Mutating an antibody against a resolvase HTH domain-containing protein

The target is a resolvase HTH domain-containing protein from unclassified Candidatus Saccharibacteria.

Target sequence: MTIKKAIGRPPKVDMKTIYKLADALQHSSTVSDACRHANISRDTYYRYLNSEPVFKERMETAKANQYRLVSFMTLF

Starting antibody Fv, with each chain numbered sequentially: VH: QVQLVQSGAEVKKPGSSVKVSCKASGGSSSLYLVSWVRQAPGQGLEWMGGIIPSLGKTNYAQKFQGRVTITADESTSTAYMELSSLRSEDTAVYYCARLELRPGGELKGYWGRGTLVTVSS VL: DIQMTQSPSTLSASVGDRVTITCRASEGINDNLAWYQQKPGKAPKLLIYKASTLQSGVPSRFSGSRSGTEFTLTISSLQPDDFATYYCQQYYGSSATFGGGTKVEIK

Predicted complex (target, then binder):
């Protein structure tokens, strides 16, 4: 699922940024460290989190991924 | 696209140990686990154990507890399985399998091609 | 360890047949059941996890279901590519157990 471009200014949050944020968050990075990794501000992160349902879903999924992986610990 | 490259076939004597490697290539850093499964000639699949490297978490099948050690080196994307006190019934193909959890929640599974370990006196 | 009793051990079928394979767990495992396909000389391939969730790229003719501790893999219309050995695996708790396998052969 892809974040659609915002009206006006070019969007700072594209699919590459979402991937970098999600990757950092799934490795238990703080929001601050995830934002640093993805080269966006915390203000931009929370703005998107509060206004973009797809973005919010992606971030919440990433934060849960460590627990989700443990549930598959013995799969394979 | 991730590929799992396992170390080559080995012939071992009873009582010795074997260490099989499993290197992931072509992949990016992801949240993942690695499992080791073996298959004796003409037989079914047998789970040996697994590791989640980022959590330092390992689980072993009771049958192999005390004989198997599973480790990982995240800097080289390589997992290892060492089986000690080898017996003839340990002759099998040893597979590594890697389950990656993508940041968006998608699961991707990969298998190595297997490593034949033959234990003969 | 949790025992997985898989049946039948061998099944002869023709292209187009509906194929059903069963695994029963010796105790409760929730939905923590996976199905694998394996062809001779090849590594297994994950088909289904969480009892009924198809892995990406698996044809929709494959389906999985659960009734209590009994789990079923169904191939709705067998294709030539489906002649293989199938294994179930429980992944509940601290260890995993495979069923004994079902070889699906051409009739």

Every structure and outcome here is a computer's prediction of the interface, and none is a lab measurement.

1. Heavy-chain Leu101Lys likely disfavors complex formation, and by a wide margin. In the starting design, our first baseline, this CDR-H3 leucine rests against the target's Asn65, Arg68 and Leu69. With lysine, no reliable pose emerges. A positive charge is probably unwelcome between a greasy leucine and an arginine that is already positive.

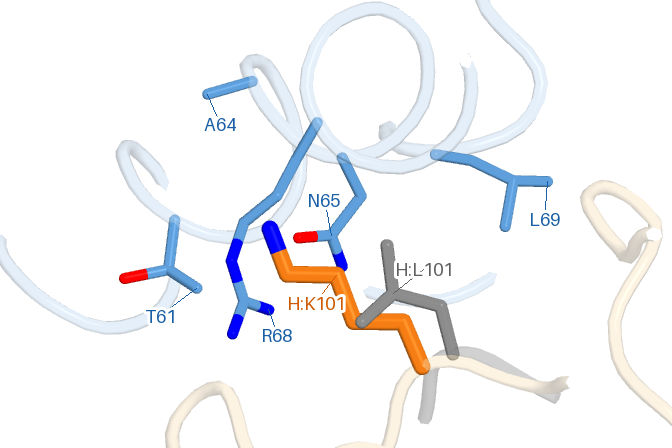
Heavy-chain Leu101Lys near the target's Asn65, Arg68 and Leu69, with the old side chain in gray, the new one in orange and target residues in blue. In every panel, a dashed line is a polar contact in that particular model; only those that persist from model to model count as bonds in the text.

2. The variant with heavy-chain Arg98Leu, light-chain Asn32Thr and light-chain Ser95Leu seems, in prediction, to bind far less strongly than the baseline. The original residues only graze the target, at Phe76, Ser71 and Thr74 respectively, and the variant has no dependable pose. Such light contacts don't explain the drop, and we can't tell which mutation causes it.

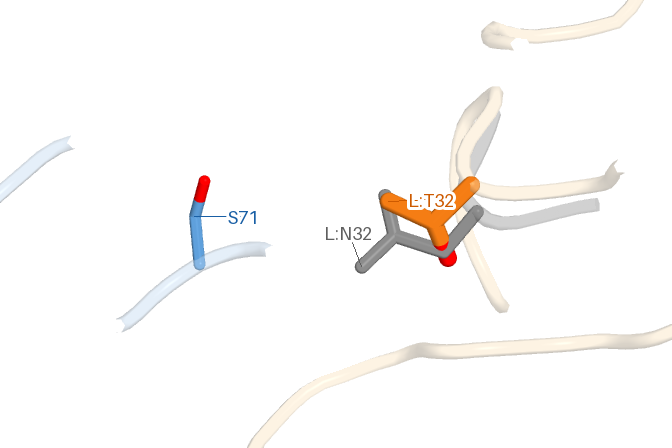
Light-chain Asn32Thr beside the target's Ser71.

3. Heavy-chain Ser30Arg and Leu31His with light-chain Ala34Glu: predicted binding is far down on the baseline. In CDR-H1, Leu31 lies against the target's Asn65, Gln66 and Leu69, while Ser30 brushes Gln26. Light-chain Ala34 sits at the edge of the target's Leu75. The variant finds no convincing pose. Losing the leucine could be responsible, but so could placing a charge beside the target's nonpolar tail.

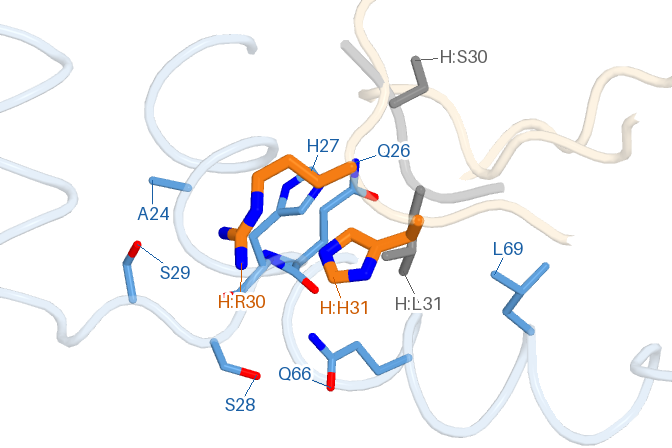
Heavy-chain Ser30Arg and Leu31His near the target's Gln26, His27, Gln66 and Leu69.

4. Heavy-chain Leu33Glu likely leaves complex formation about where it was. This CDR-H1 leucine meets the target's hydrophobic Leu69, Phe72 and Met73. Glutamate instead lies against Ser71 and Phe72, hydrogen-bonding to the serine and to the phenylalanine's backbone. The antibody also docks differently, so the tie doesn't show that the original arrangement tolerates a charge. The baseline keeps its leucine.

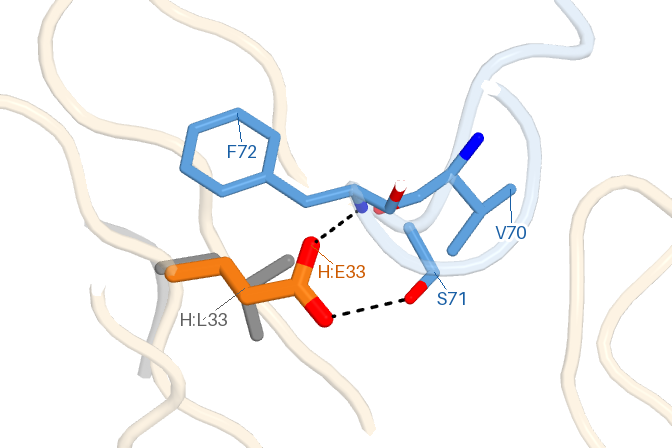
Heavy-chain Leu33Glu with the target's Val70, Ser71 and Phe72, the old binder overlaid on the new pose.

5. The variant with heavy-chain Ser30Phe and Leu101Met is predicted to bind more strongly than the baseline. Phe30 reaches the target's Tyr19, where serine only skimmed Gln26. Met101 keeps the leucine's partners, Asn65, Arg68 and Leu69, and like lysine it is long and flexible, but it carries no charge. Elsewhere on the heavy chain, Ser29 gains a backbone hydrogen bond to the target's His27, and Lys57 settles against Val70. We can't divide the credit between the mutations, and both enter the new baseline.

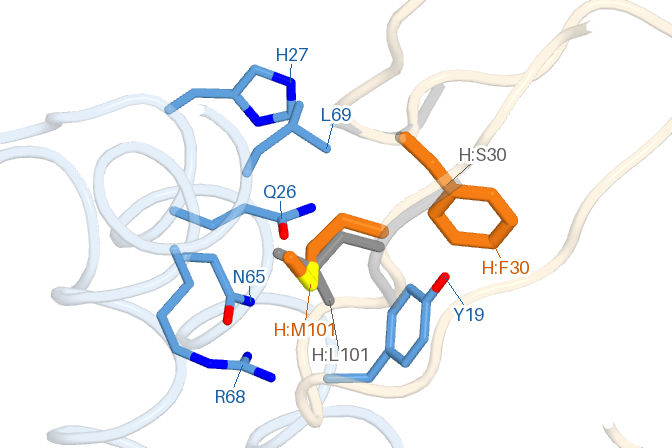
Heavy-chain Ser30Phe and Leu101Met with the target's Tyr19, Gln26, His27, Asn65, Arg68 and Leu69.

6. Heavy-chain Leu31Ile and Ile52Leu with light-chain Ser94Tyr: computed binding falls far below the baseline. Leu31 now sits among the target's Gln26, His27, Asn65 and Gln66, and Ile52 in CDR-H2 covers Leu69, Val70 and Met73. Light-chain Ser94 hardly reaches Thr74. No trustworthy pose remains. Swapping leucine and isoleucine moves a branch point, which may matter in a snug site, though the bulky new tyrosine is also a suspect.

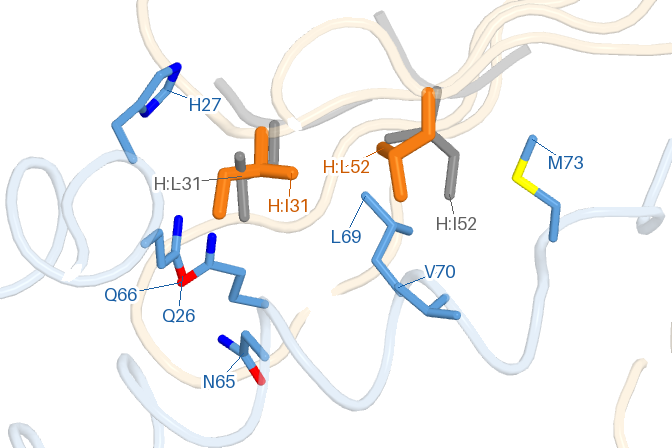
Heavy-chain Leu31Ile and Ile52Leu with the target's Gln26, His27, Asn65, Gln66, Leu69, Val70 and Met73.

7. Heavy-chain Leu31Asn likely works heavily against complex formation. Asparagine is close to leucine in size and might seem a good match for the target's polar Gln26, His27, Asn65 and Gln66, yet the variant has no well-defined pose. Polar side chains have carbon surfaces too, and leucine may cover those without needing the precisely placed partners that an amide does.

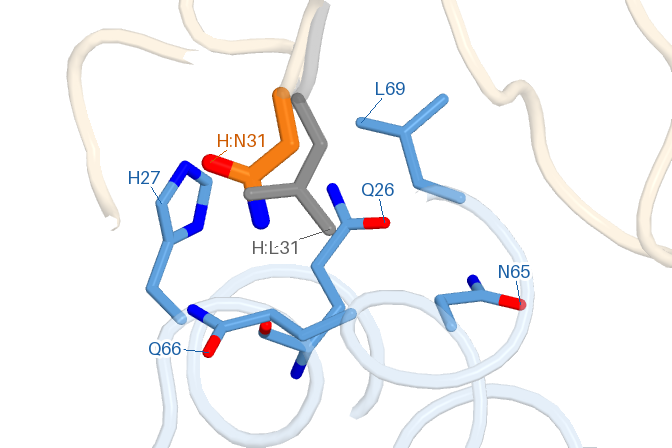
Heavy-chain Leu31Asn near the target's Gln26, His27, Asn65, Gln66 and Leu69.

8. In the model, the light-chain Ser94Asp variant seems to bind about as strongly as the baseline. Either residue at this CDR-L3 position makes only glancing contact with the target's Thr74, so the charge probably stays exposed to water. Light-chain Ser95 gains a backbone hydrogen bond to Thr74, while heavy-chain Leu33 loses touch with Met73 and heavy-chain Trp47 loses its hydrogen bond to the Phe76 backbone. The mutation isn't kept.

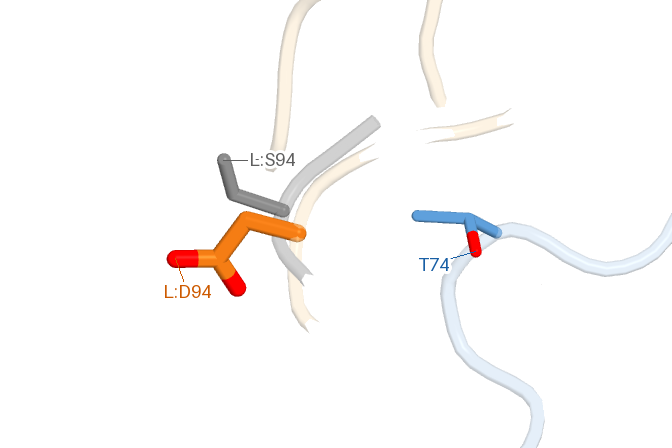
Light-chain Ser94Asp beside the target's Thr74.

9. Heavy-chain Leu99Asp with light-chain Tyr92Phe: expected binding is sharply down on the baseline. Leu99 in CDR-H3 presses against the target's Phe72 and Phe76, whereas light-chain Tyr92 just brushes Thr74. The variant can't be placed with confidence. Burying a carboxylate against aromatic rings is costly, which makes aspartate the likelier cause, although the mutations aren't tested apart.

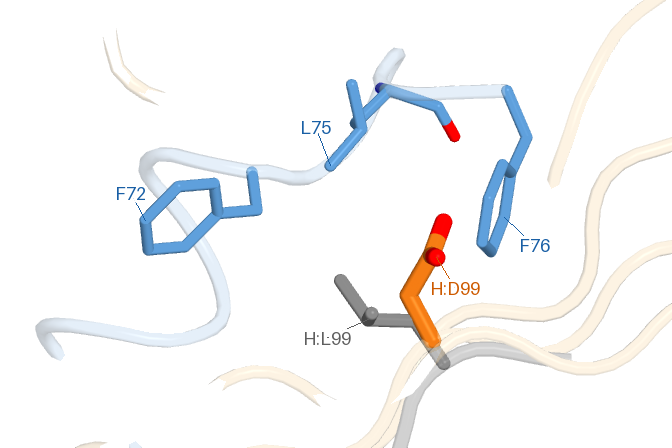
Heavy-chain Leu99Asp near the target's Phe72, Leu75 and Phe76.

10. Heavy-chain Leu107Phe with light-chain Gln89Glu likely disfavors complex formation considerably. Phe107 in CDR-H3 keeps the contact with the target's Phe72 and adds Leu75. In CDR-L3, Gln89 hydrogen-bonds to the backbone of Thr74 and Phe76 and touches Leu75 and Phe76, but glutamate retains only the Phe76 interactions. On the heavy chain, Ser35 loses its hydrogen bond to the Leu75 backbone, Lys57 leaves Val70, and Pro103 leaves Asp23. Glutamate lacks glutamine's amide donor, which may loosen the hold on the target's tail, though the larger Phe107 could also be displacing it.

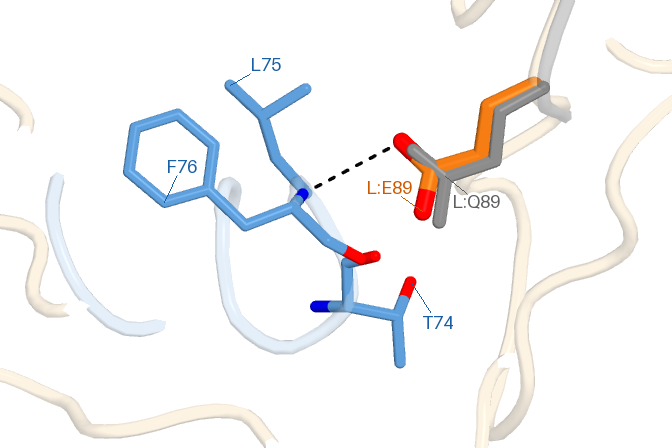
Light-chain Gln89Glu with the target's Thr74, Leu75 and Phe76, the old binder overlaid on the new pose.

11. The variant with heavy-chain Leu99Ala and light-chain Tyr91Leu is predicted to bind much less strongly than the baseline. Leu99 supports the target's Phe72 and Phe76. Tyr91 in CDR-L3 lies along Phe72, Thr74 and Leu75, with a backbone hydrogen bond to Thr74. Both replacements are nonpolar but smaller, and no firm pose results. Together they may leave too little surface to hold the tail.

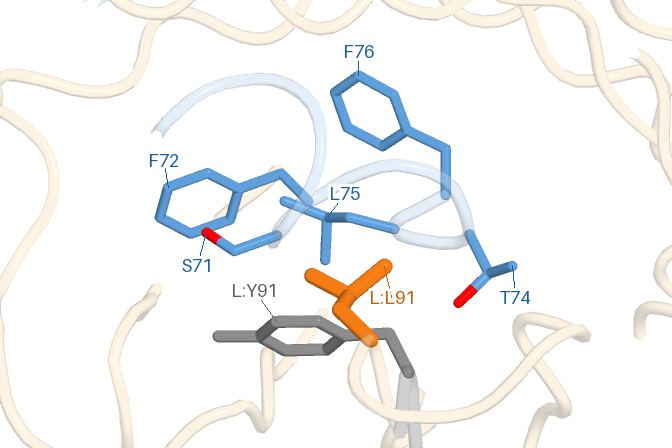
Light-chain Tyr91Leu near the target's Phe72, Thr74, Leu75 and Phe76.

12. Heavy-chain Leu31Tyr: modelled binding drops far below the baseline. A large ring replaces the leucine among the target's Gln26, His27, Asn65 and Gln66, and the pose becomes uncertain. Asparagine also fares badly here alone, as do histidine and isoleucine alongside other mutations. The site appears to prefer leucine's particular combination of size, shape and hydrophobicity.

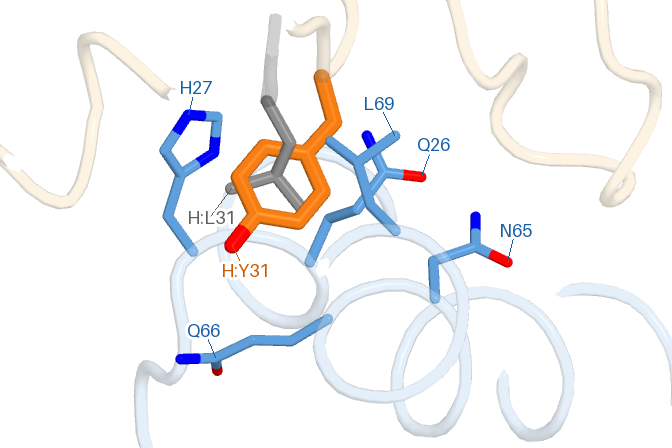
Heavy-chain Leu31Tyr with the target's Gln26, His27, Asn65, Gln66 and Leu69.

13. Heavy-chain Arg98Ser with Leu107Gly likely makes complex formation much less favorable. Arg98 has only a marginal contact with the target's Phe76, while Leu107 leans on Phe72. The variant yields no credible pose. Glycine removes that packing surface and adds flexibility, and Arg98 may help shape CDR-H3 from its base. Both variants that replace this arginine do poorly, but neither changes it alone.

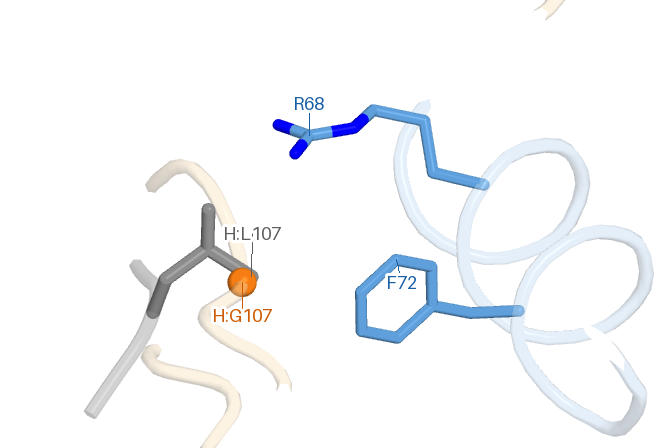
Heavy-chain Leu107Gly near the target's Arg68 and Phe72.

14. The heavy-chain Gly104Leu variant seems, by prediction, to bind far more strongly than the baseline. Glycine at this CDR-H3 position only skirts the target's Thr61 and Asn65. Leucine reaches Tyr19 and Arg58, on separate helices, and probably fills empty space against the tyrosine ring and the arginine's carbon stem. Heavy-chain Trp47 loses its hydrogen bond to the target's Phe76 backbone, evidently an affordable loss. The gain belongs to this one mutation, and the variant becomes the baseline.

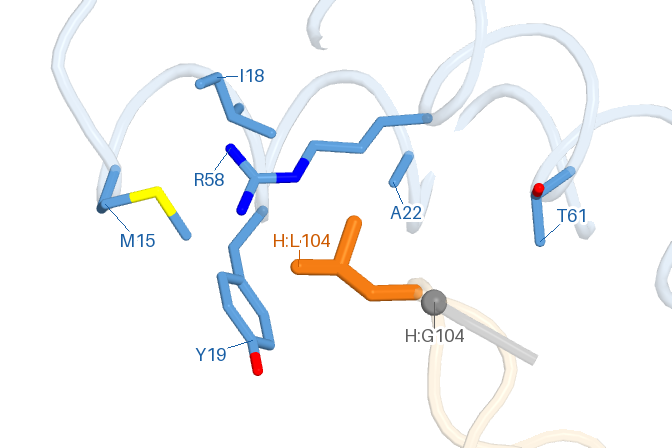
Heavy-chain Gly104Leu with the target's Met15, Ile18, Tyr19, Ala22, Arg58 and Thr61.

15. Heavy-chain Leu55Arg with light-chain Tyr91Arg: predicted binding is far down on the baseline. Leu55 in CDR-H2 lightly touches the target's Gln66 and Val70, while light-chain Tyr91 is closely engaged with Phe72, Thr74 and Leu75. No reliable pose is found. Trading that ring for a charge beside hydrophobic residues is the more obvious problem, though the other arginine may contribute.

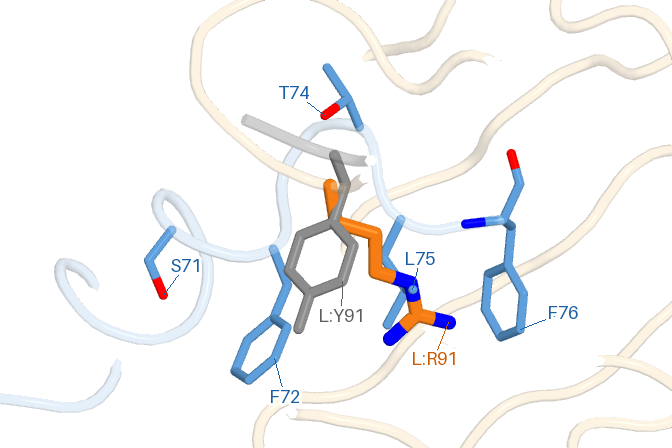
Light-chain Tyr91Arg near the target's Phe72, Thr74, Leu75 and Phe76.

16. Light-chain Ser95Glu likely has little effect on complex formation. Serine and glutamate both sit at the fringe of the target's Thr74. As at neighboring position 94, this edge of CDR-L3 seems to accept a negative charge without profiting from it. The baseline stays as it is.

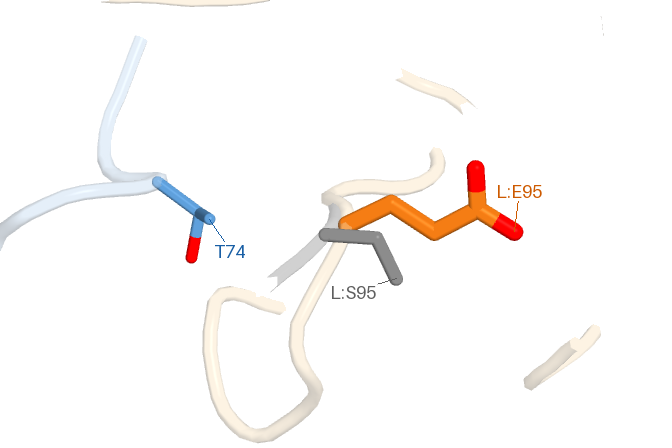
Light-chain Ser95Glu beside the target's Thr74.

17. The variant with heavy-chain Phe30Ser, light-chain Gln55Leu and light-chain Tyr91Phe is expected to bind more strongly than the baseline. Phe30 by now only grazes the target's Gln26, and the restored serine hydrogen-bonds to His27. Light-chain Phe91 keeps the ring against Phe72, Thr74 and Leu75, although the backbone hydrogen bond to Thr74 goes. Light-chain position 55 has no steady target contact with either residue. Elsewhere, heavy-chain Leu31 regains Leu69 and heavy-chain Leu55 packs against Gln66, while heavy-chain Ser29 loses its bond to His27 and light-chain Leu46 leaves Phe76. No single mutation can claim the gain, and all three are kept.

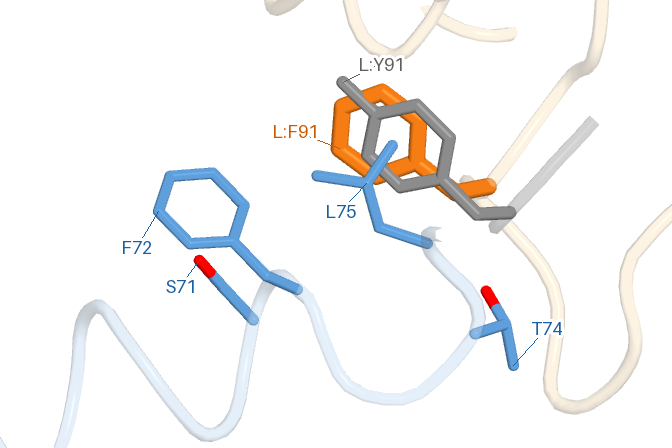
Light-chain Tyr91Phe with the target's Ser71, Phe72, Thr74 and Leu75.

That variant is the best overall, with a confidently modelled interface and predicted binding far stronger than the starting design's. Its net changes are heavy-chain Leu101Met and Gly104Leu, and light-chain Gln55Leu and Tyr91Phe.

Final sequence: VH: QVQLVQSGAEVKKPGSSVKVSCKASGGSSSLYLVSWVRQAPGQGLEWMGGIIPSLGKTNYAQKFQGRVTITADESTSTAYMELSSLRSEDTAVYYCARLEMRPLGELKGYWGRGTLVTVSS VL: DIQMTQSPSTLSASVGDRVTITCRASEGINDNLAWYQQKPGKAPKLLIYKASTLLSGVPSRFSGSRSGTEFTLTISSLQPDDFATYYCQQFYGSSATFGGGTKVEIK

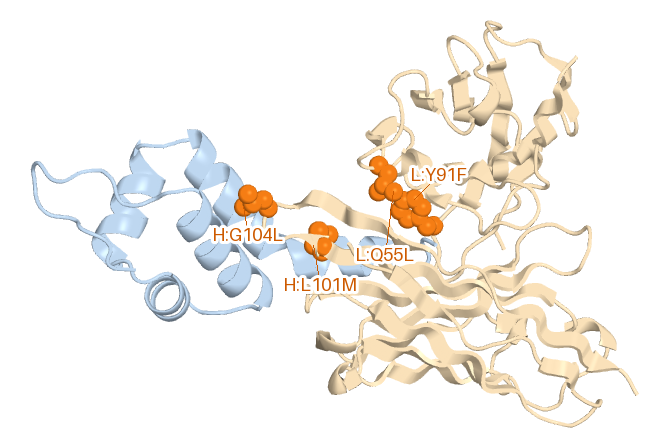
The whole final complex, with the target in pale blue, the binder in pale orange and side chains that differ from the start as orange spheres.

The predictions favor a hydrophobic cradle for the target's tail, from Phe72 to Phe76, between the antibody's chains. Phe76 nestles among heavy-chain Val37, Tyr95, Ala97 and Trp111 and light-chain Tyr36 and Pro44. Leucines at heavy-chain 99 and 107 and an aromatic ring at light-chain 91 cover Phe72 and Leu75. Uncharged polar groups hydrogen-bond to the tail's backbone: heavy-chain Ser35 and light-chain Tyr36 and Gln89.

Along the target's helices, the predictions favor nonpolar side chains that fit closely. These are leucine at heavy-chain 31, methionine or leucine at heavy-chain 101, and heavy-chain Leu33 and Ile52 over the target's Leu69 and Met73. The CDR-H3 backbone hydrogen-bonds to the target's Asn65 and Arg68. The clearest single gain comes from leucine at heavy-chain 104, which reaches toward the target's Tyr19 and Arg58.

The predictions argue against lysine at heavy-chain 101 and against an amide or a large ring at heavy-chain 31. With less certainty, because those mutations come in groups, they also discourage charged or smaller residues in the cradle and replacing heavy-chain Arg98. Acidic residues at light-chain 94 or 95 appear tolerated but bring no predicted benefit.